# Fitting a minibinder to a copper(I)-binding protein

An exposed strand rich in methionine poses a double chemical problem. Its backbone offers hydrogen bonds with strict geometry, while its flexible, nonpolar side chains offer a surface with no fixed shape. The site considered here, on a copper(I)-binding protein from Betaproteobacteria, sets such a strand beside loops bearing polar and charged groups. Every structure below is computed, and every effect comes from comparing predictions rather than measurements.

Target sequence: MNFPGPKSILARYGLAALLAVGAASAVHAQVRVDRAWVRATVPNQSATGTFMRLTAQKDVVLTGAHSPAAGIAEVHLMSMDNGIMRMRAAERVPLKAGQTIELKSGGLHIMMMDLKKQIKTGDSVPLTLSFAAADGTLSRVEASATAGFAPPTR

Starting minibinder, 91 residues: EAEFTMEDTEDLMDLIWALPSPGQRSDAEAFFLRMEAVRVRRSGDNIDIRFYGSDPALINPDMEAFLEELRKALAAELGLNITITLEVEEQ

Predicted starting complex, target first:
Amino acid sequence: MNFPGPKSILARYGLAALLAVGAASAVHAQVRVDRAWVRATVPNQSATGTFMRLTAQKDVVLTGAHSPAAGIAEVHLMSMDNGIMRMRAAERVPLKAGQTIELKSGGLHIMMMDLKKQIKTGDSVPLTLSFAAADGTLSRVEASATAGFAPPTR
Amino acid sequence: EAEFTMEDTEDLMDLIWALPSPGQRSDAEAFFLRMEAVRVRRSGDNIDIRFYGSDPALINPDMEAFLEELRKALAAELGLNITITLEVEEQ
């Protein structure tokens, strides 16, 4: 039984009942996805970048991505060293509890390759993100990326 | 001669991704799945793009043809002289 400290249950009277229900809801939001967007494409374009903000509620590791819009989706890291821009698959991206990371141009992002169709401005593109917790628990987070040429919020 | 910044290199790569696939689509996908790094330099109207990879599958006539079509497409789009070099260093 993992009860938080000895604080009075009465101090959480309504919330205690919701917390009992909420103990199972950890499956909903170990990671929140915000401002997910994918760069719109021209016809026959074979790949595009996908960007978002990720906020972890617990320590987790981002281990992969998938979308039915693409044959391959991978987390990639871009960096610059001595005038050379390197592109590497990022197999494991750790997020600490409370941490927000940005998947953005010029850094971590999701590369979608072998695109099945043109992605047009305004399209909603489904994404599945895979995470592993420290105890080995696997989870997935569903999100939807809006197609365009800039992040959704200004 | 000047090195491209990270932002300018990204902008060029974004342009490359947005171009219709020069040559066959499968060749473009094979190339970009194996590409590990890029360096871009400009001198006047000349842009020198050097791609880096380590997979020996990059060394073949289909990849050479794809890169030549990419060079042509970029030159047409930008109105500049484009040189593309692929450097493959086997592990």

At the start, binder Glu36 and Val38 form backbone hydrogen bonds with target Met87 and Met85, pairing strand with strand. The binder's first helix lies against target Met80 and Met85, and its second reaches target Met113, Asp114 and Leu115. Each trial modifies the working design, the best one so far. All mutations are in the binder, and target residues are identified as such.

## Trial 1: p.Glu3Asp/p.Ala18Arg

When p.Glu3Asp/p.Ala18Arg is applied, predicted binding strengthens. Ala18, in the first helix, only grazes target Val42 and Gln45. The longer arginine donates a hydrogen bond to the backbone of target Ala40 and rests against target Phe149. Asp3, in the N-terminal loop, settles closer to target Gly83. Arginine's reach is a plausible source of the gain, although the mutations are not separated. Both are kept.

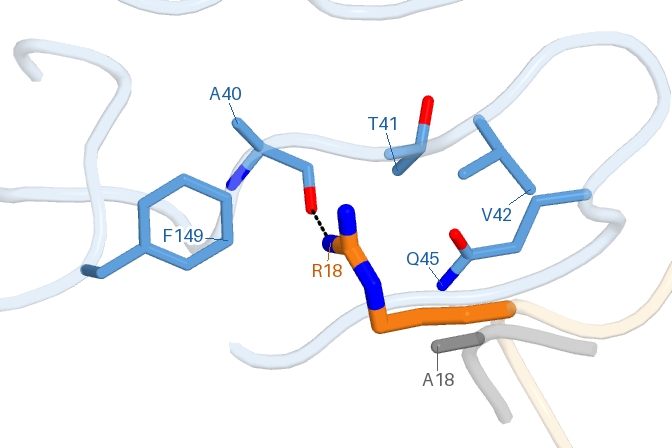
The p.Ala18Arg site, with the old side chain gray, the new one orange, and target Ala40, Val42 and Phe149 among the residues in blue. These views use one predicted model apiece and draw its polar contacts as dashes; the text follows the consensus of the predictions, so the two can differ.

## Trial 2: p.Leu19Arg/p.Ala37Met

With p.Leu19Arg/p.Ala37Met, predicted affinity falls. Loop residue 19 gains only a glancing contact with target Val42. On the pairing strand, Met37 adds target Ile84 to alanine's contact with target Arg86. However, Tyr52 loses target Ile84, Trp17 loses target Gln45, and Arg18 loses its hydrogen bond. One added contact may thus come at the expense of others. The pair is discarded.

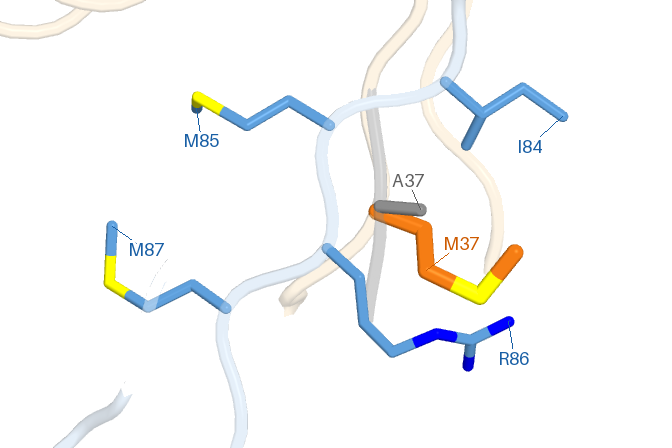
The p.Ala37Met site beside target Ile84 and Arg86.

## Trial 3: p.Met13His/p.Ala37Glu

The p.Met13His/p.Ala37Glu variant is predicted to bind far less tightly than the working design. Met13, in the first helix, lightly brushes target Met85, and Ala37 adjoins target Arg86. Glutamate might seem a natural partner for that arginine, but the variant cannot be placed reliably on the target, so no contacts explain the loss. Neither mutation is kept.

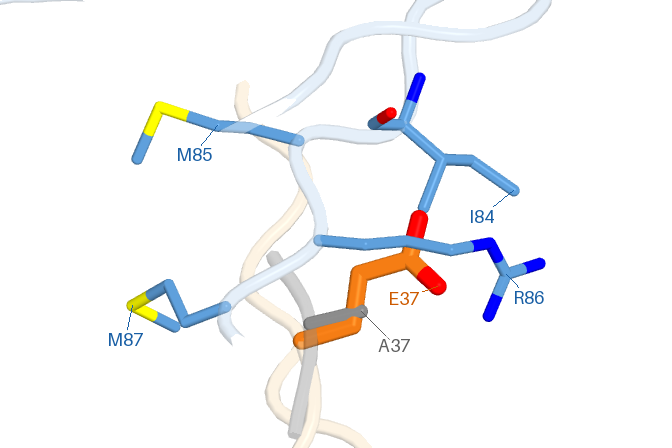
The p.Ala37Glu site near target Arg86, with the variant laid onto the earlier design's pose.

## Trial 4: p.Arg18Met/p.Val38Ala

With p.Arg18Met/p.Val38Ala included, the binder is expected to underperform the working design. Methionine cannot donate arginine's hydrogen bond to target Ala40, and it also loses target Phe149. Ala38 preserves the backbone bond to target Met85 but gives up valine's packing against it. Either loss could matter, and the working design stands.

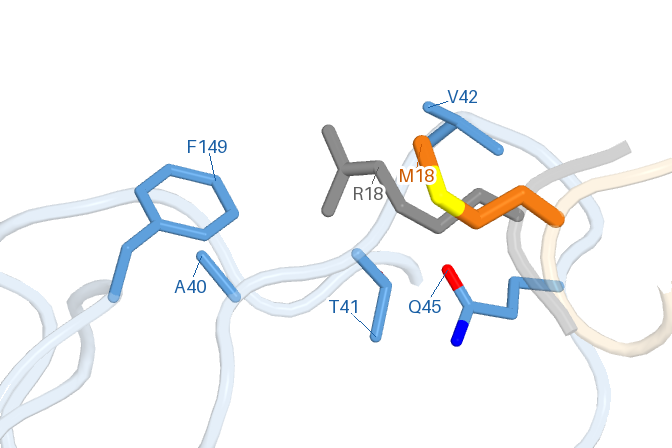
The p.Arg18Met site with target Ala40, Val42, Gln45 and Phe149.

## Trial 5: p.Ala37Val/p.Arg39Val

The p.Ala37Val/p.Arg39Val mutations are predicted to leave the binder much less able to bind. In the working design, these strand residues contact target Arg86 and target Gly83 and Ile84, respectively. Valine generally suits strands, yet the variant has no dependable bound arrangement to interpret and is dropped. All three replacements of Ala37 accompany losses, suggesting limited room there, though each has a partner mutation.

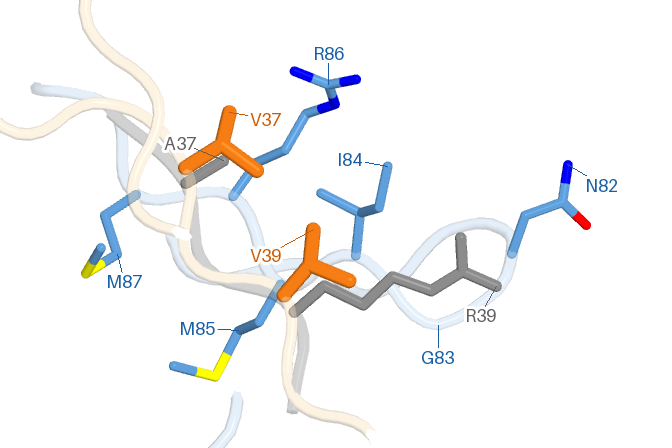
The p.Ala37Val/p.Arg39Val sites along target Asn82 to Met87, with the variant laid onto the earlier design's pose.

## Trial 6: p.Trp17Met/p.Glu29Asp

The p.Trp17Met/p.Glu29Asp pair is computed to be favorable for binding. In the first helix, Met17 retains tryptophan's contact with target Ala47 but not with target Gln45. In the second, Asp29 hydrogen-bonds to target Ser46, which glutamate merely rests against. The shorter acid may be better placed for that bond, though it remains near the like charge of target Asp114. Both mutations are carried forward.

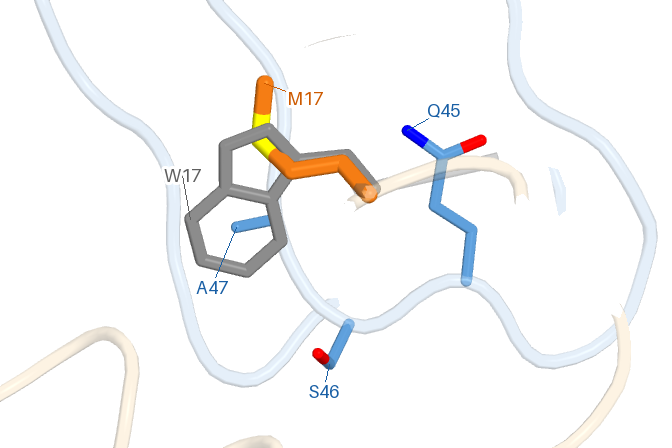
The p.Trp17Met site beside target Gln45, Ser46 and Ala47.

## Trial 7: p.Asp3Asn/p.Tyr52Phe

When p.Asp3Asn/p.Tyr52Phe is applied, predicted binding is about unchanged. Asn3 touches target Gly83 as aspartate does, and Phe52, on the second strand, keeps tyrosine's contact with target Ile84. Neither the charge nor the hydroxyl appears essential. The working design retains Asp3 and Tyr52.

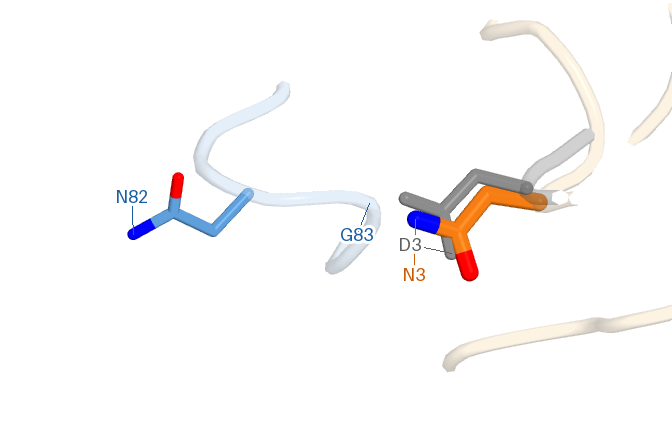
The p.Asp3Asn site near target Asn82 and Gly83.

## Trial 8: p.Asp14Asn

Through p.Asp14Asn alone, predicted affinity rises. Asp14, in the first helix, forms a salt bridge with target Arg39, whereas the neutral amide hydrogen-bonds to that residue and lies against it. Binder Arg25 also gains a salt bridge with target Asp114. Removing a charge may lower the cost of shedding water, or the benefit may come from that distant adjustment. Asn14 is adopted.

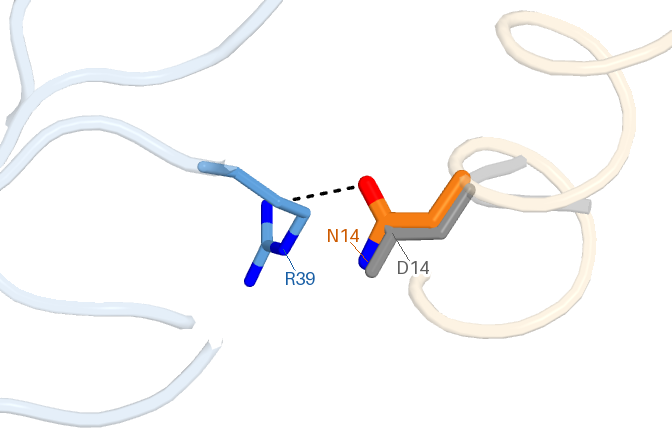
The p.Asp14Asn site facing target Arg39.

## Trial 9: p.Glu10Ile/p.Arg25Lys

The p.Glu10Ile/p.Arg25Lys variant is predicted to bind more tightly than the working design. In the first helix, Ile10 gives up glutamate's hydrogen bonds to target Ser105 and Gly106 and nestles against target Met78 and Met85. In the second, Lys25 keeps the bond to the backbone of target Leu115, loses the salt bridge and meets target Asn44. Asn14 also loses its hydrogen bond. Nonpolar packing against the methionines may outweigh these polar losses. Both mutations are kept.

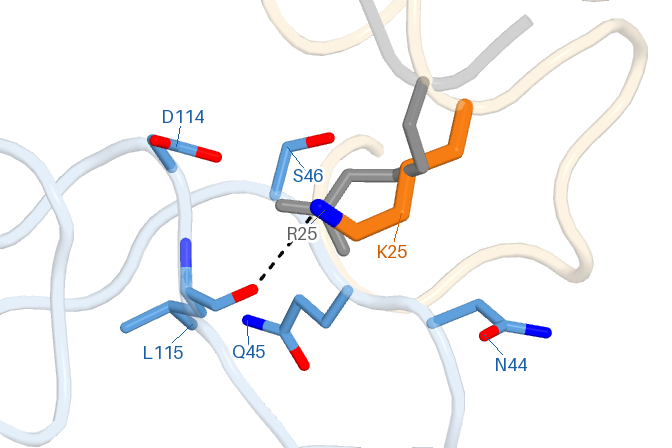
The p.Arg25Lys site with target Asn44, Ser46, Asp114 and Leu115.

## Trial 10: p.Met17His

With p.Met17His included, the binder is expected to fall short of the working design. Met17 now touches both target Gln45 and Ala47. Histidine keeps only the former, and binder Phe32 loses target Ser46. A flexible, nonpolar chain probably fits this spot better than a rigid ring, consistent with the earlier move away from tryptophan. Met17 stays.

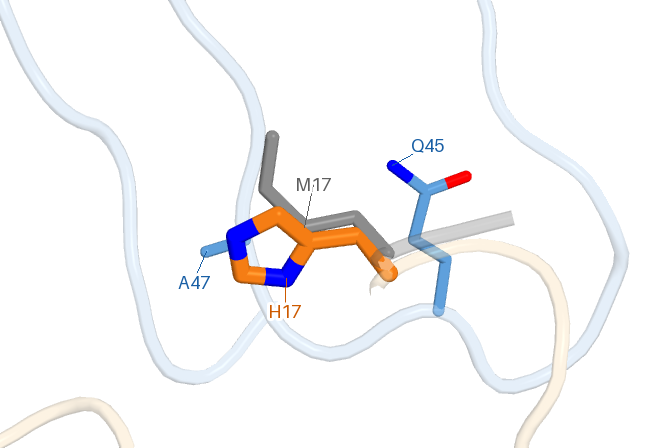
The p.Met17His site beside target Gln45 and Ala47.

## Trial 11: p.Lys25Asn/p.Arg39Phe

The p.Lys25Asn/p.Arg39Phe mutations are predicted to leave the binder less able to bind. Asn25, apparently too short, loses target Asn44 and Leu115, while Phe39 preserves contact with target Gly83 and Ile84. Asp29 trades its bonds with target Ser46 for one with the backbone of target Asp114. Lost anchoring of the second helix is a plausible cause, though Phe39 may contribute. Neither is retained.

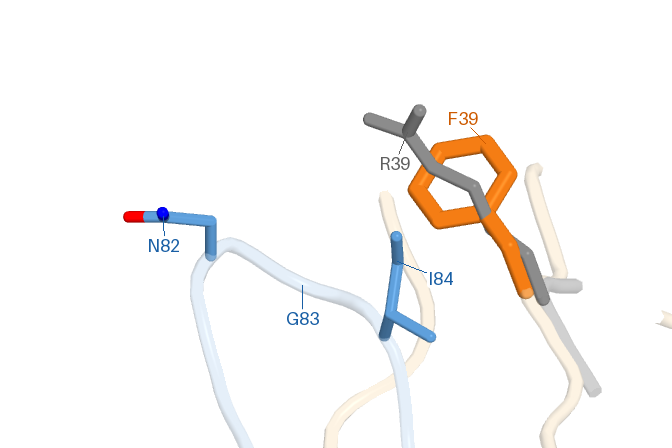
The p.Arg39Phe site near target Gly83 and Ile84.

## Trial 12: p.Leu33Arg/p.Met35Leu

The p.Leu33Arg/p.Met35Leu pair is favorable for predicted binding. In the second helix, Arg33 gives up leucine's contact with target Met113, keeps target Ile72 and forms a salt bridge with target Asp114. Its positive charge may also ease the repulsion between that residue and binder Asp29. In the following loop, Leu35 meets target Met87, where methionine makes no lasting contact. Both join the working design.

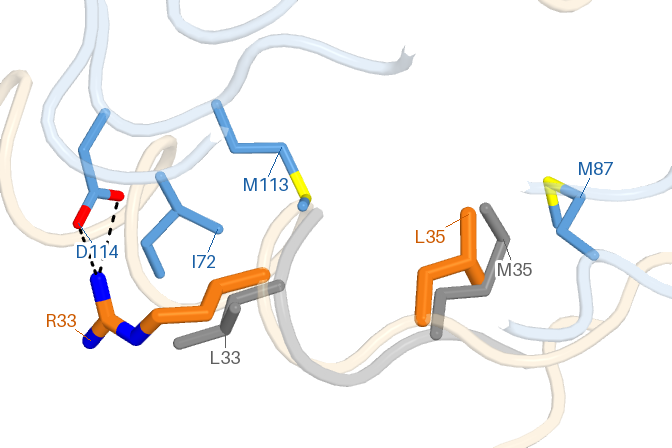
The p.Leu33Arg/p.Met35Leu sites with target Ile72, Met87, Met113 and Asp114.

## Trial 13: p.Phe4Met/p.Lys25Arg

When p.Phe4Met/p.Lys25Arg is applied, binding is expected to stay about level. Either residue at loop position 4 only skims target Met80. Arg25 keeps lysine's contacts and adds target Ser46 and a bond to the backbone of target Gln45, without evident benefit. Both long, basic side chains seem adequate, which points toward Ile10 as the source of the gain in trial 9. The working design is unchanged.

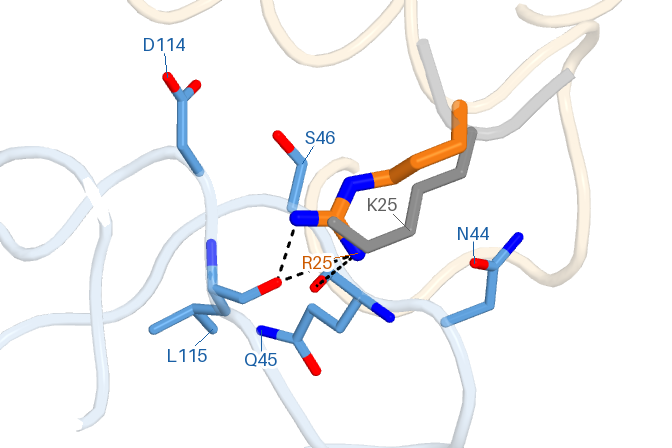
The p.Lys25Arg site with target Asn44, Gln45, Ser46 and Leu115.

## Trial 14: p.Ile10Glu/p.Arg33Met

With p.Ile10Glu/p.Arg33Met, predicted affinity falls. Glu10 recovers its hydrogen bonds to target Ser105 and Gly106 but loses target Met85. Met33 touches target Ile72 and Met113 but cannot form the salt bridge. The result suggests that the extra hydrogen bonds do not repay the lost packing and charge pairing. Both mutations are rejected.

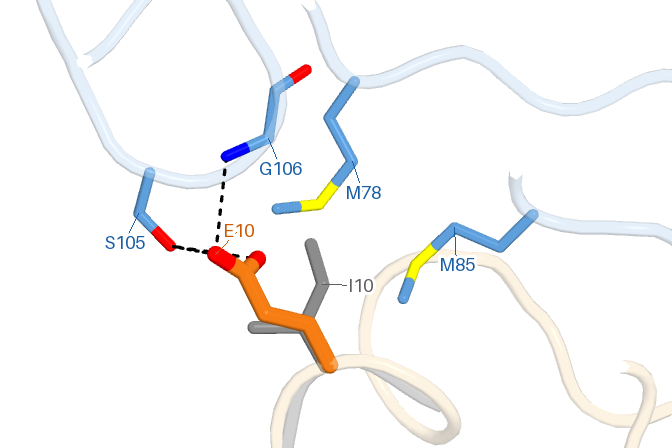
The p.Ile10Glu site with target Met78, Met85, Ser105 and Gly106.

## Trial 15: p.Ile10Leu/p.Arg18Val

The p.Ile10Leu/p.Arg18Val variant is predicted to bind less tightly than the working design. Leu10 contacts the same target methionines as isoleucine. Val18 keeps target Val42 but loses target Phe149 and the bond to target Ala40. As in trial 4, removing Arg18 is a likely cause, although leucine's different shape may also count. Neither mutation is kept.

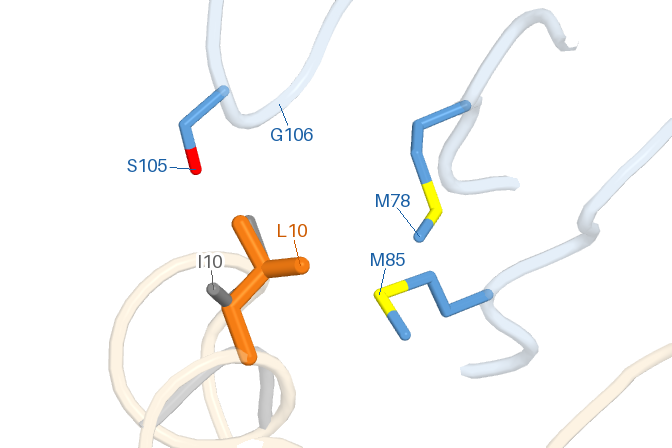
The p.Ile10Leu site near target Met78 and Met85, with the old binder laid onto the new pose.

## The final design

The best design overall comes from trial 12 and carries p.Glu3Asp/p.Glu10Ile/p.Asp14Asn/p.Trp17Met/p.Ala18Arg/p.Arg25Lys/p.Glu29Asp/p.Leu33Arg/p.Met35Leu. It is predicted to bind far better than the starting design, with a confidently modelled interface.

Final sequence: EADFTMEDTIDLMNLIMRLPSPGQKSDADAFFRRLEAVRVRRSGDNIDIRFYGSDPALINPDMEAFLEELRKALAAELGLNITITLEVEEQ

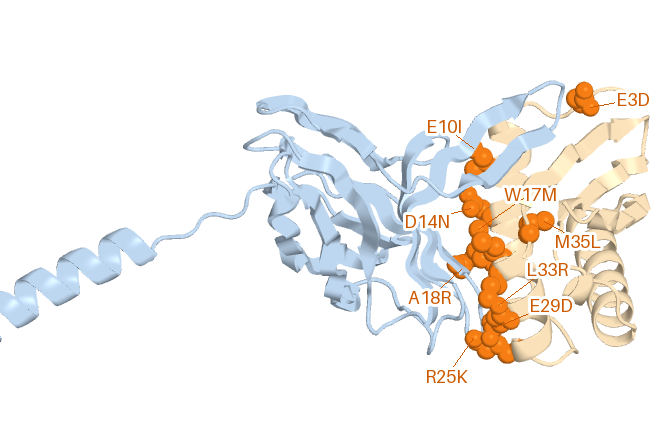
The whole final complex, with the target pale blue, the binder pale orange and side chains that differ from the start as orange spheres.

## What this target wants from a binder

The predictions favor a strand paired with target Met85 and Met87 through binder positions 38 and 36, with alanine at 37 and valine at 38. Nonpolar side chains cover the target's methionines: Met6, Ile10 and Leu35. Position 14 favors a neutral amide against target Arg39, position 17 a flexible methionine against target Ala47, and position 52 an aromatic ring against target Ile84.

Around this core, the predictions favor polar groups of suitable reach: Arg18 for the backbone of target Ala40, lysine or arginine at 25 for that of target Leu115, Asp29 for target Ser46, and Arg33 for target Asp114.

They disfavor histidine at 17 and, less certainly because those mutations come in pairs, larger residues at 37, glutamate at 10, a short side chain at 25, and nonpolar replacements for binder Arg18, Arg33 or Arg39.